# Substitutions in a minibinder against bacterial holo-[acyl-carrier-protein] synthase

The starting design was a 64-residue minibinder that laid a short strand and two helices against a β-sheet of bacterial holo-[acyl-carrier-protein] synthase. However plausible, the structures and binding effects described here were all computed rather than measured.

Target sequence: MRVIGIGTDIVAVHRIEASLTRHGEGFARRILHPDEWDGFRDSPAPAAFLAKRFAAKEAAAKALGVGIGARMSLQDACVDHDPHGRPLLRLEGRGQETAQALGVKETQISLSDERDYALAFVVMSG

Starting design: SFEFNIYFESRENALEIYKRALRQISPELDEVVKRLFKRMAKANGYDDGDFSDEELDEARKEVR

Backbone model:
């Protein structure tokens, strides 16, 4: 398979924490896919959790060559994990349609929180 | 923490991935991108000598 798109994003955790404090759960619900909510609620570090998910979705949009908007929303993307705990990226709705139109057959993702930042890297291949 | 699930297909593929990441990130965060890349390279079986700071800095100059 060949690489179709690559996305990287870095998010300051303290900025996510400030937004979460100021706006509450509504802020988190605008970022998270419904399937991610239980993980967020149960996380011992909710700002870092949310920052990694935000970075992942921004990176996915960059890999597709679009901004967050009509061709991919934040909720079009969900970070899942396989039985070994490895991250998986699932696209739905308009994000899935955009990826399919580009010939994407596989998405790969890595996530990190390093010092004060959350980082995501996405590779889409077809 | 570091959650890995990206595999490089070749050394050249890895450098292209690095350069594309730099194009997407503000220059003041270049050192953060380099650290992430080195962690990904280590997870892919490369060691400290395979992507030197000099080589990565030359790749960065091509982008910047």
């Amino acid at each position: 398979m060949r690489v179709i798109g690559i996305g990287t994003d870095i998010v300051a955790v303290h900025r996510i924490e400030a937004s979460l404090t100021r706006h509450g759960e509504g802020f988190a619900r605008r970022i998270l896919h419904p399937d991610e909510w239980d993980g967020f609620r149960d996380s011992p570090a909710p700002a870092a959790f949310l920052a990694k998910r935000f970075a992942a979705k921004e990176a996915a949009a960059k890999a597709l060559g679009v901004g967050i908007g009509a061709r991919m929303s934040l909720q079009d993307a969900c970070v899942d994990h396989d039985p070994h705990g490895r991250p998986l990226l699932r696209l739905e709705g308009r994000g899935q349609e955009t990826a399919q139109a580009l010939g994407v057959k596989e998405t790969q993702i890595s996530l990190s929180d390093e010092r004060d930042y959350a980082l995501a890297f996405v590779v889409m291949s077809g | 923490s570091f959650e890995f699930n990206i595999y490089f297909e070749s050394r050249e593929n890895a450098l292209e991935i690095y350069k594309r990441a730099l194009r997407q990130i503000s220059p003041e965060l270049d050192e953060v991108v380099k650290r992430l890349f080195k962690r990904m390279a280590k997870a892919n079986g490369y060691d400290d000598g395979d992507f030197s700071d000099e080589e990565l800095d030359e790749a960065r100059k091509e982008v910047r």

The binder's N-terminal strand and the following loop paired with the backbone of target Ile109, Leu111 and Asp113. Its helices and their connecting loop covered the sheet face around target Ile10, Leu119 and Phe121. Each candidate was made from, and compared with, the running best, initially this design. All substitutions refer to binder residues.

## The edge strand and adjoining loop

Candidate 1 carried p.Tyr7Val, at a loop tyrosine that only grazed target Gln108. Predicted affinity was essentially unchanged, and the starting design was retained. Valine likewise skimmed Gln108, while binder Leu36 gained contact with target Phe121. The tyrosine ring probably contributed little to the interface.

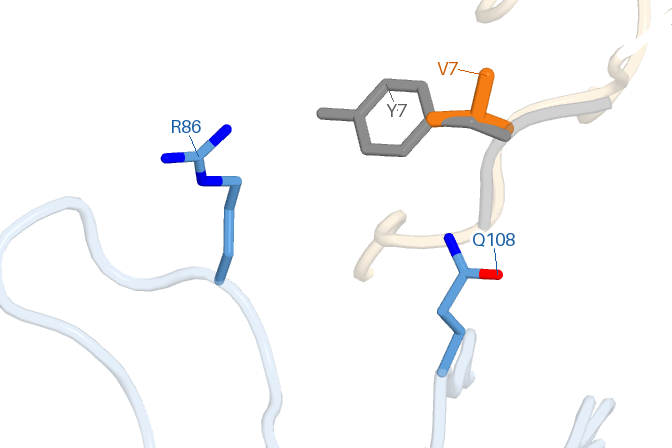
Substitution p.Tyr7Val, with the old side chain in gray, the new one in orange, and target Arg86 and Gln108 in blue. Each close-up shows one of several predicted models, with close polar atoms joined by dashes; only those that persist from model to model count as bonds in the text.

In candidate 2, p.Ile6Thr replaced an isoleucine nestled among target Gln108, Ile109, Ser110, Phe121 and Val123. The substitution was expected to reduce affinity. The variant could not be placed reliably, but a smaller, polar side chain plausibly suited this partly hydrophobic patch less well.

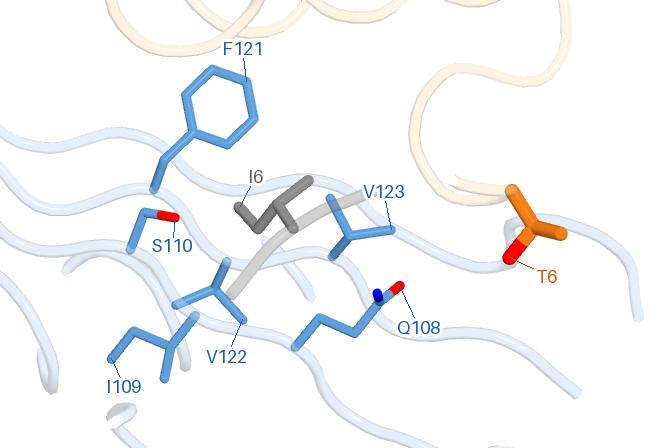
The p.Ile6Thr variant laid onto the earlier pose, with target Gln108, Ile109, Ser110, Phe121 and Val123.

Candidate 3 combined p.Glu3Ile + p.Gln24Arg. Glu3 had formed a salt bridge with target Lys52 and a hydrogen bond with His81, while Gln24, in the first helix, had hydrogen-bonded to the backbone of target Ile6 and Thr8. Predicted affinity was lower. No dependable pose emerged, and losing either set of polar contacts could have been responsible.

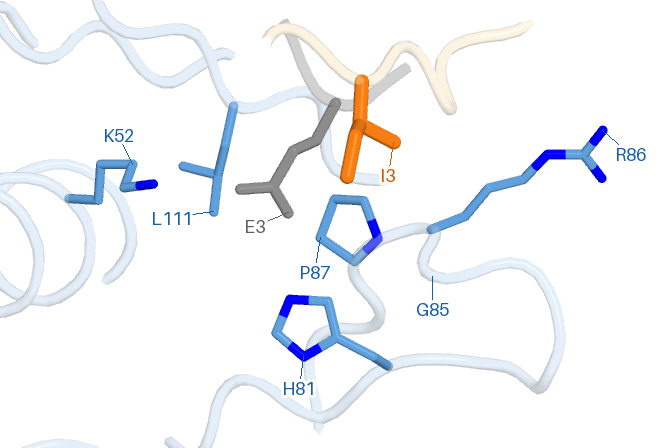
Substitution p.Glu3Ile beside target Lys52, His81, Pro87 and Leu111.

Candidate 4 introduced p.Phe4Thr into the strand, where phenylalanine had made only glancing contact with target Arg86, Pro87, Ile109 and Ser110. Predicted affinity was much higher, and this became the running best. Threonine rested against target Ser110 and hydrogen-bonded to it, while binder Asn5 gained hydrogen bonds to target Gln108 and Ile109. A small, β-branched residue, well suited to strands, probably let the two chains pair more closely.

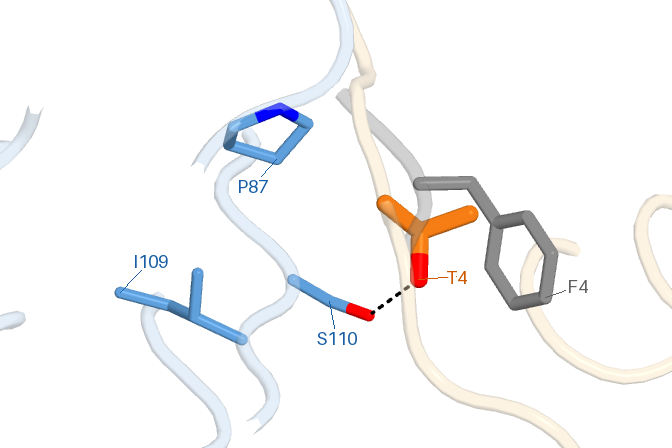
Substitution p.Phe4Thr with target Pro87, Ile109 and Ser110.

In candidate 5, p.Thr4Tyr + p.Asn5Leu replaced the new partner of target Ser110 and an asparagine that hydrogen-bonded to the backbone of target Pro87 and Ile109. The pair was expected to reduce affinity greatly. With no reliable placement, added bulk and lost hydrogen bonds both remained possible causes.

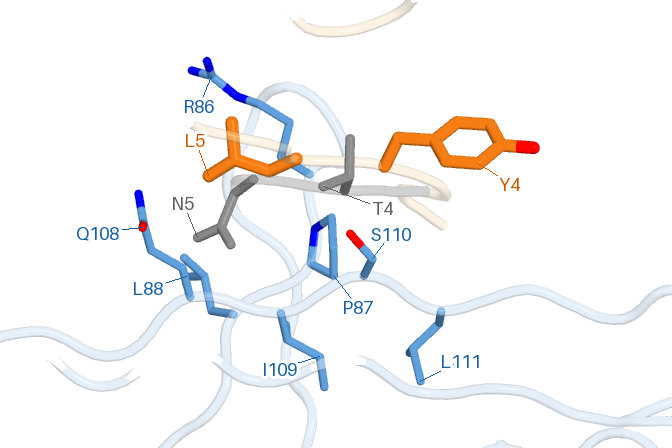
The p.Thr4Tyr + p.Asn5Leu variant laid onto the earlier pose, near target Pro87, Gln108, Ile109 and Ser110.

Candidate 6 changed that asparagine alone, which also touched target Gln108, through p.Asn5Ser. Predicted affinity was comparable, and Asn5 stayed. Serine lost the Gln108 contacts but preserved the hydrogen bonds to target Pro87 and Ile109, suggesting that these mattered more.

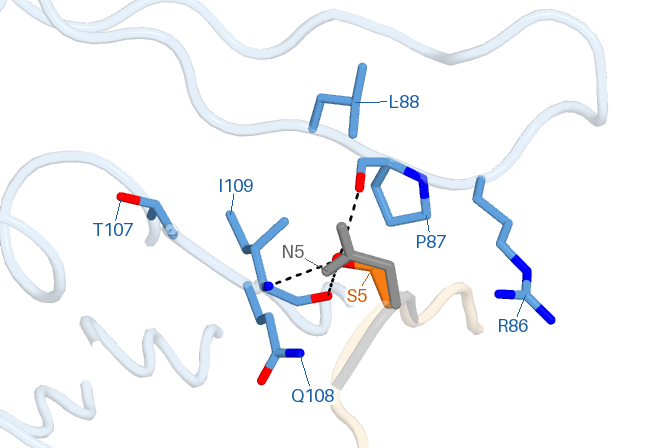
Substitution p.Asn5Ser among target Pro87, Gln108 and Ile109.

Candidate 7 carried p.Glu3Met + p.Arg35Val. In the running best, Glu3 hydrogen-bonded to target His81 and lay against Pro87 and Leu111; Arg35, in the binder's second helix, formed a salt bridge with target Glu114. Predicted affinity was far lower. The pose was uncertain, and the cost may have come from removing either polar interaction.

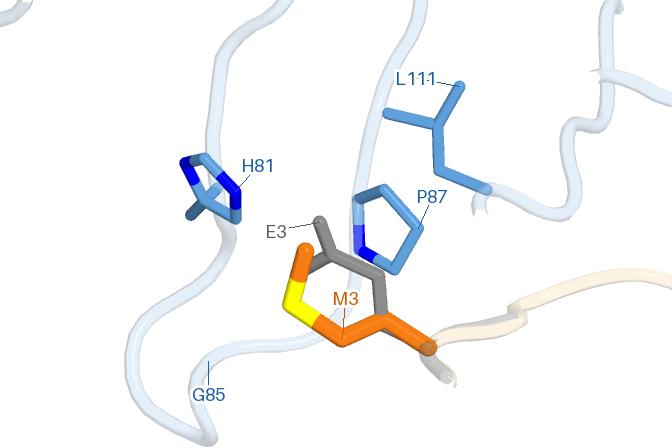
Substitution p.Glu3Met near target His81, Gly85, Pro87 and Leu111.

With p.Thr4Trp, candidate 8 exchanged only the threonine bonded to target Ser110. This was expected to reduce affinity sharply. Tryptophan merely brushed the target, and binder Asn5 lost the contacts it had gained in candidate 4, although binder Glu3 regained its salt bridge with target Lys52. Taken with phenylalanine and tyrosine, this suggested that aromatic bulk fitted position 4 poorly.

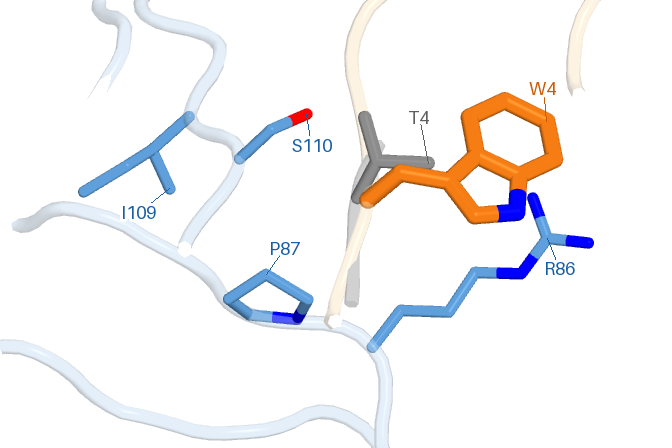
Substitution p.Thr4Trp with target Arg86, Pro87, Ile109 and Ser110.

## The strand and the sheet face

Candidate 9, p.Glu3Ser + p.Leu29Ile, altered the glutamate beside target His81 and a loop leucine resting on target Ile10 and Tyr117. Predicted affinity was much lower. Ser3 held no persistent contact, and Ile29 touched target Ile10 and Leu119. All three Glu3 replacements had fared poorly, pointing to a role in anchoring the strand, though none was made alone.

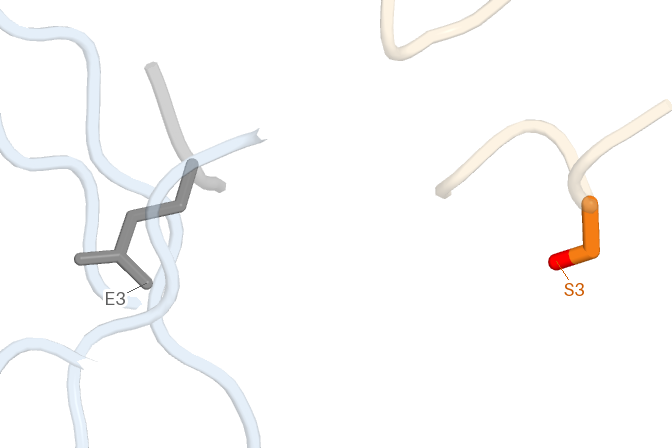
Substitution p.Glu3Ser, with the old binder laid onto the new pose and no target residue near enough to draw.

Candidate 10 brought p.Arg20Ala + p.Ala21Gly to the first helix, where Arg20 had leaned on target Ile6, and Ala21 on target Thr8 and Phe121. The pair was expected to enhance affinity and joined Thr4 in the running best. Ala20 kept its contact and Gly21 made little, but binder Ile17 and Val33 now reached target Val123 and Phe121, respectively. Smaller side chains may have let the helices settle closer, although neither substitution could be credited separately.

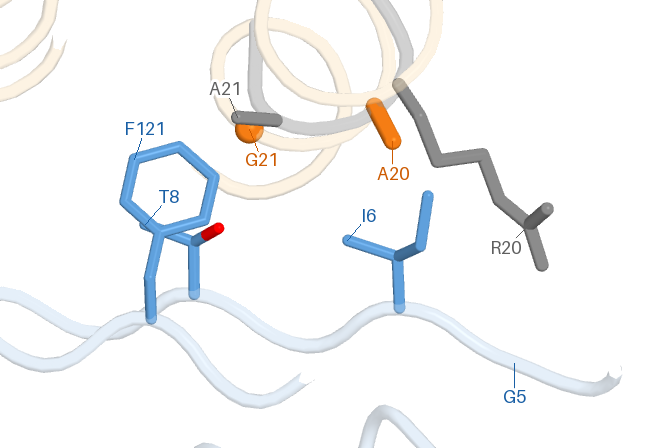
Substitutions p.Arg20Ala + p.Ala21Gly opposite target Gly5, Ile6, Thr8 and Phe121.

In candidate 11, p.Asn5Val + p.Met40Tyr replaced the backbone-bonding asparagine and a methionine lying on target Ser110 and Phe121. Predicted affinity was markedly lower. Tyr40 added a hydrogen bond to target Ser110, but Val5 scarcely engaged, and binder Ser1 lost its backbone pairing with target Asp113. A loosened strand probably outweighed the gains.

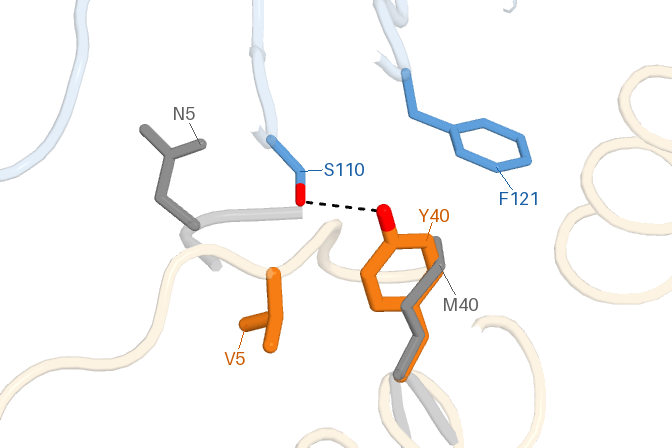
Substitutions p.Asn5Val + p.Met40Tyr, with the old binder laid onto the new pose beside target Ser110 and Phe121.

Candidate 12, p.Asn5Phe + p.Glu9Lys, changed the same asparagine and a loop glutamate at the fringe of target Met1. It was expected to reduce affinity substantially. Phe5 kept the backbone pairing and lay against target Arg86, Pro87 and Leu88, while Lys9 remained peripheral. The ring's packing apparently could not replace asparagine's hydrogen bonds, though the charge reversal may also have contributed.

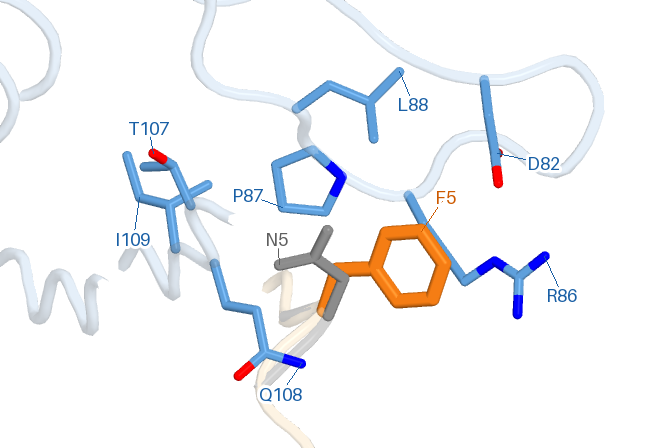
Substitution p.Asn5Phe among target Arg86, Pro87, Leu88 and Ile109.

## The connecting loop, helices and neighbouring contacts

Candidate 13 paired p.Glu9Asn + p.Leu29Arg, at that peripheral glutamate and the leucine on target Ile10 and Tyr117. Predicted affinity hardly moved, and neither was kept. Asn9 had no stable contact, whereas Arg29 retained both of leucine's partners, presumably through its aliphatic stem.

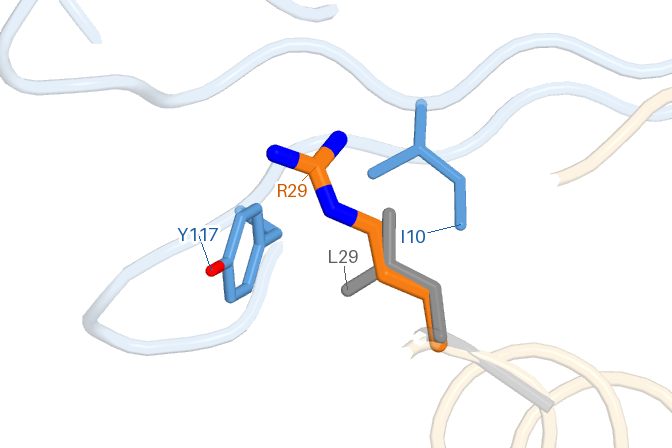
Substitution p.Leu29Arg with target Ile10 and Tyr117.

In candidate 14, p.Ile25Thr replaced a loop isoleucine spanning target Thr8, Asp9 and Ile10. No appreciable change in affinity was predicted, so the running best stood. Threonine touched only Ile10, suggesting that the other contacts were dispensable.

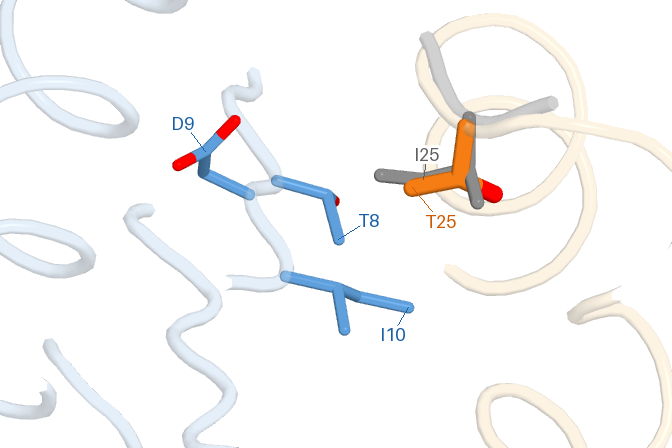
Substitution p.Ile25Thr beside target Thr8, Asp9 and Ile10.

Candidate 15 carried p.Leu29His + p.Leu36His. Leu29 had covered target Ile10 and Tyr117, and Leu36, in the second helix, target Leu119 and Phe121. Predicted affinity was higher, making this the running best. Both histidines kept those contacts, and His36 also lay along target Ser110, Leu111 and Ser112, hydrogen-bonding to both serines, while binder Thr4 gave up its bond to Ser110. Imidazole can both pack and hydrogen-bond, which likely suited this boundary between hydrophobic and polar surface, but His36 was never examined alone.

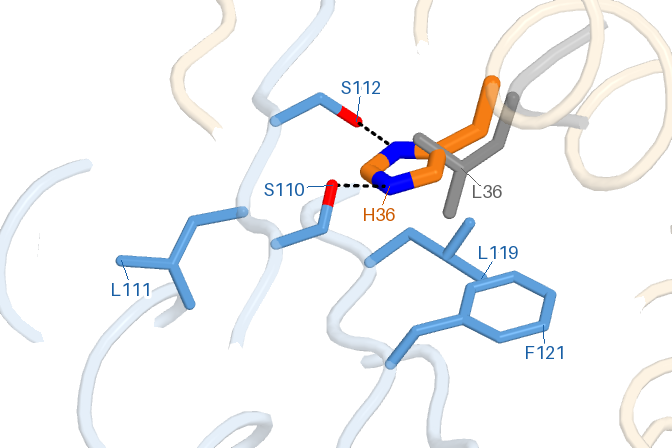
Substitution p.Leu36His with target Ser110, Leu111, Ser112, Leu119 and Phe121.

Candidate 16 used p.Val33Leu, lengthening a side chain that touched target Phe121. Predicted affinity was similar, and Val33 remained. Leucine also reached target Leu119, a gain perhaps offset by binder Ile25 losing contact with target Thr8 and Asp9.

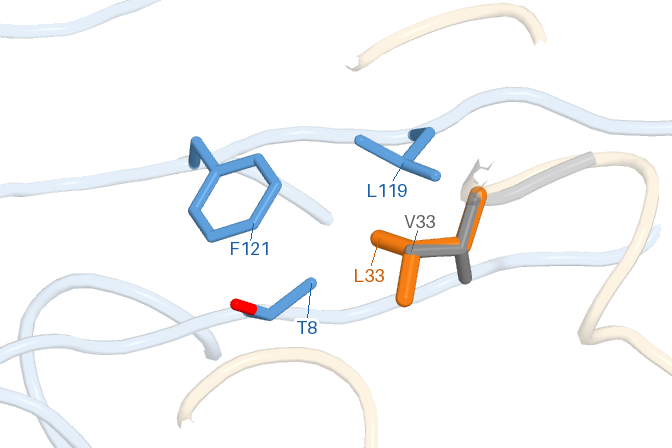
Substitution p.Val33Leu near target Thr8, Leu119 and Phe121.

In candidate 17, p.Asn5Val + p.Gln24Arg replaced two amides bonded to the target backbone, the first at Pro87 and Ile109 and the second at Ile6 and Thr8. The combination was expected to reduce affinity. Val5 kept its main-chain pairing and touched target Arg86, Pro87 and Gln108, while Arg24 only grazed target Lys62. Both sets of amide hydrogen bonds were gone, and either loss could have mattered.

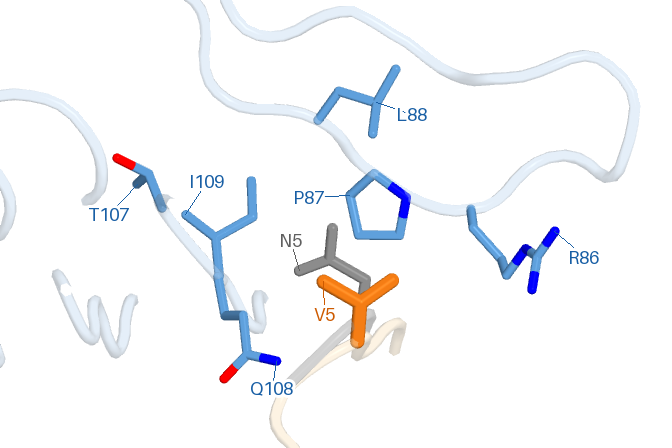
Substitution p.Asn5Val among target Arg86, Pro87, Gln108 and Ile109.

Candidate 18, p.Ile25Tyr + p.His36Tyr, changed the isoleucine over target Thr8 to Ile10 and the histidine bridging target Ser110 and Ser112. Predicted affinity was far lower. Both tyrosines hydrogen-bonded to the target backbone, and Tyr25 also to target Lys62. However, histidine's bonds to the serines disappeared, and binder Gln24, His29 and Val32 each lost a contact. The larger rings may have displaced their neighbours, but the contacts did not explain so large a drop.

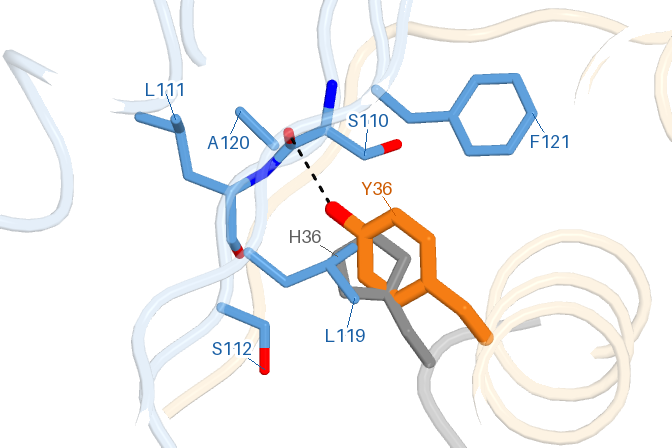
Substitution p.His36Tyr with target Ser110, Leu111, Ser112, Leu119 and Phe121.

## The whole interface

The overall best was candidate 15, which differed from the start by p.Phe4Thr + p.Arg20Ala + p.Ala21Gly + p.Leu29His + p.Leu36His. Its interface was modelled with confidence, and its predicted affinity was much higher than that of the starting design.

Final design: SFETNIYFESRENALEIYKAGLRQISPEHDEVVKRHFKRMAKANGYDDGDFSDEELDEARKEVR

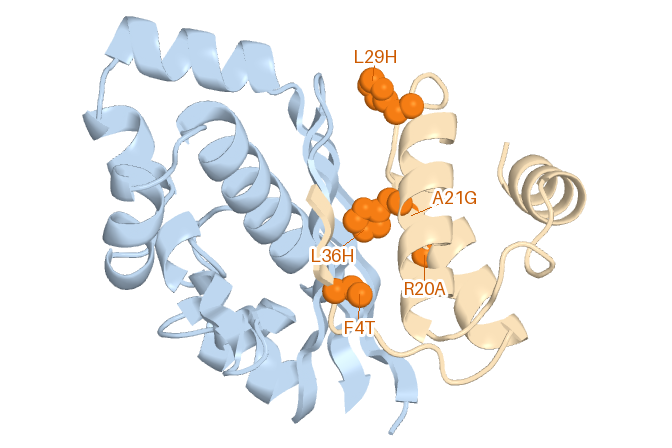
The final complex, with the target in pale blue, the binder in pale orange and side chains differing from the start as orange spheres.

The predictions favored a binder strand paired along target Ile109 to Asp113, with glutamate at binder position 3, threonine at 4, a small hydrogen-bonding residue such as asparagine or serine at 5, and hydrophobic isoleucine at 6. Over the sheet face, they favored small residues at binder positions 20 and 21, glutamine at 24 to engage the target backbone, and histidine at 36 to reach the target's serines while covering its Leu119 and Phe121. Binder positions 7, 29 and 33 tolerated some variation, as did 25 with threonine.

The predictions disfavored aromatic bulk at position 4 and threonine at 6. They also disfavored candidates that replaced Glu3 or Gln24, made position 5 hydrophobic, or put tyrosine at both 25 and 36. These latter lessons, like the preferences at 20, 21 and 36, rested on paired substitutions and were correspondingly less certain.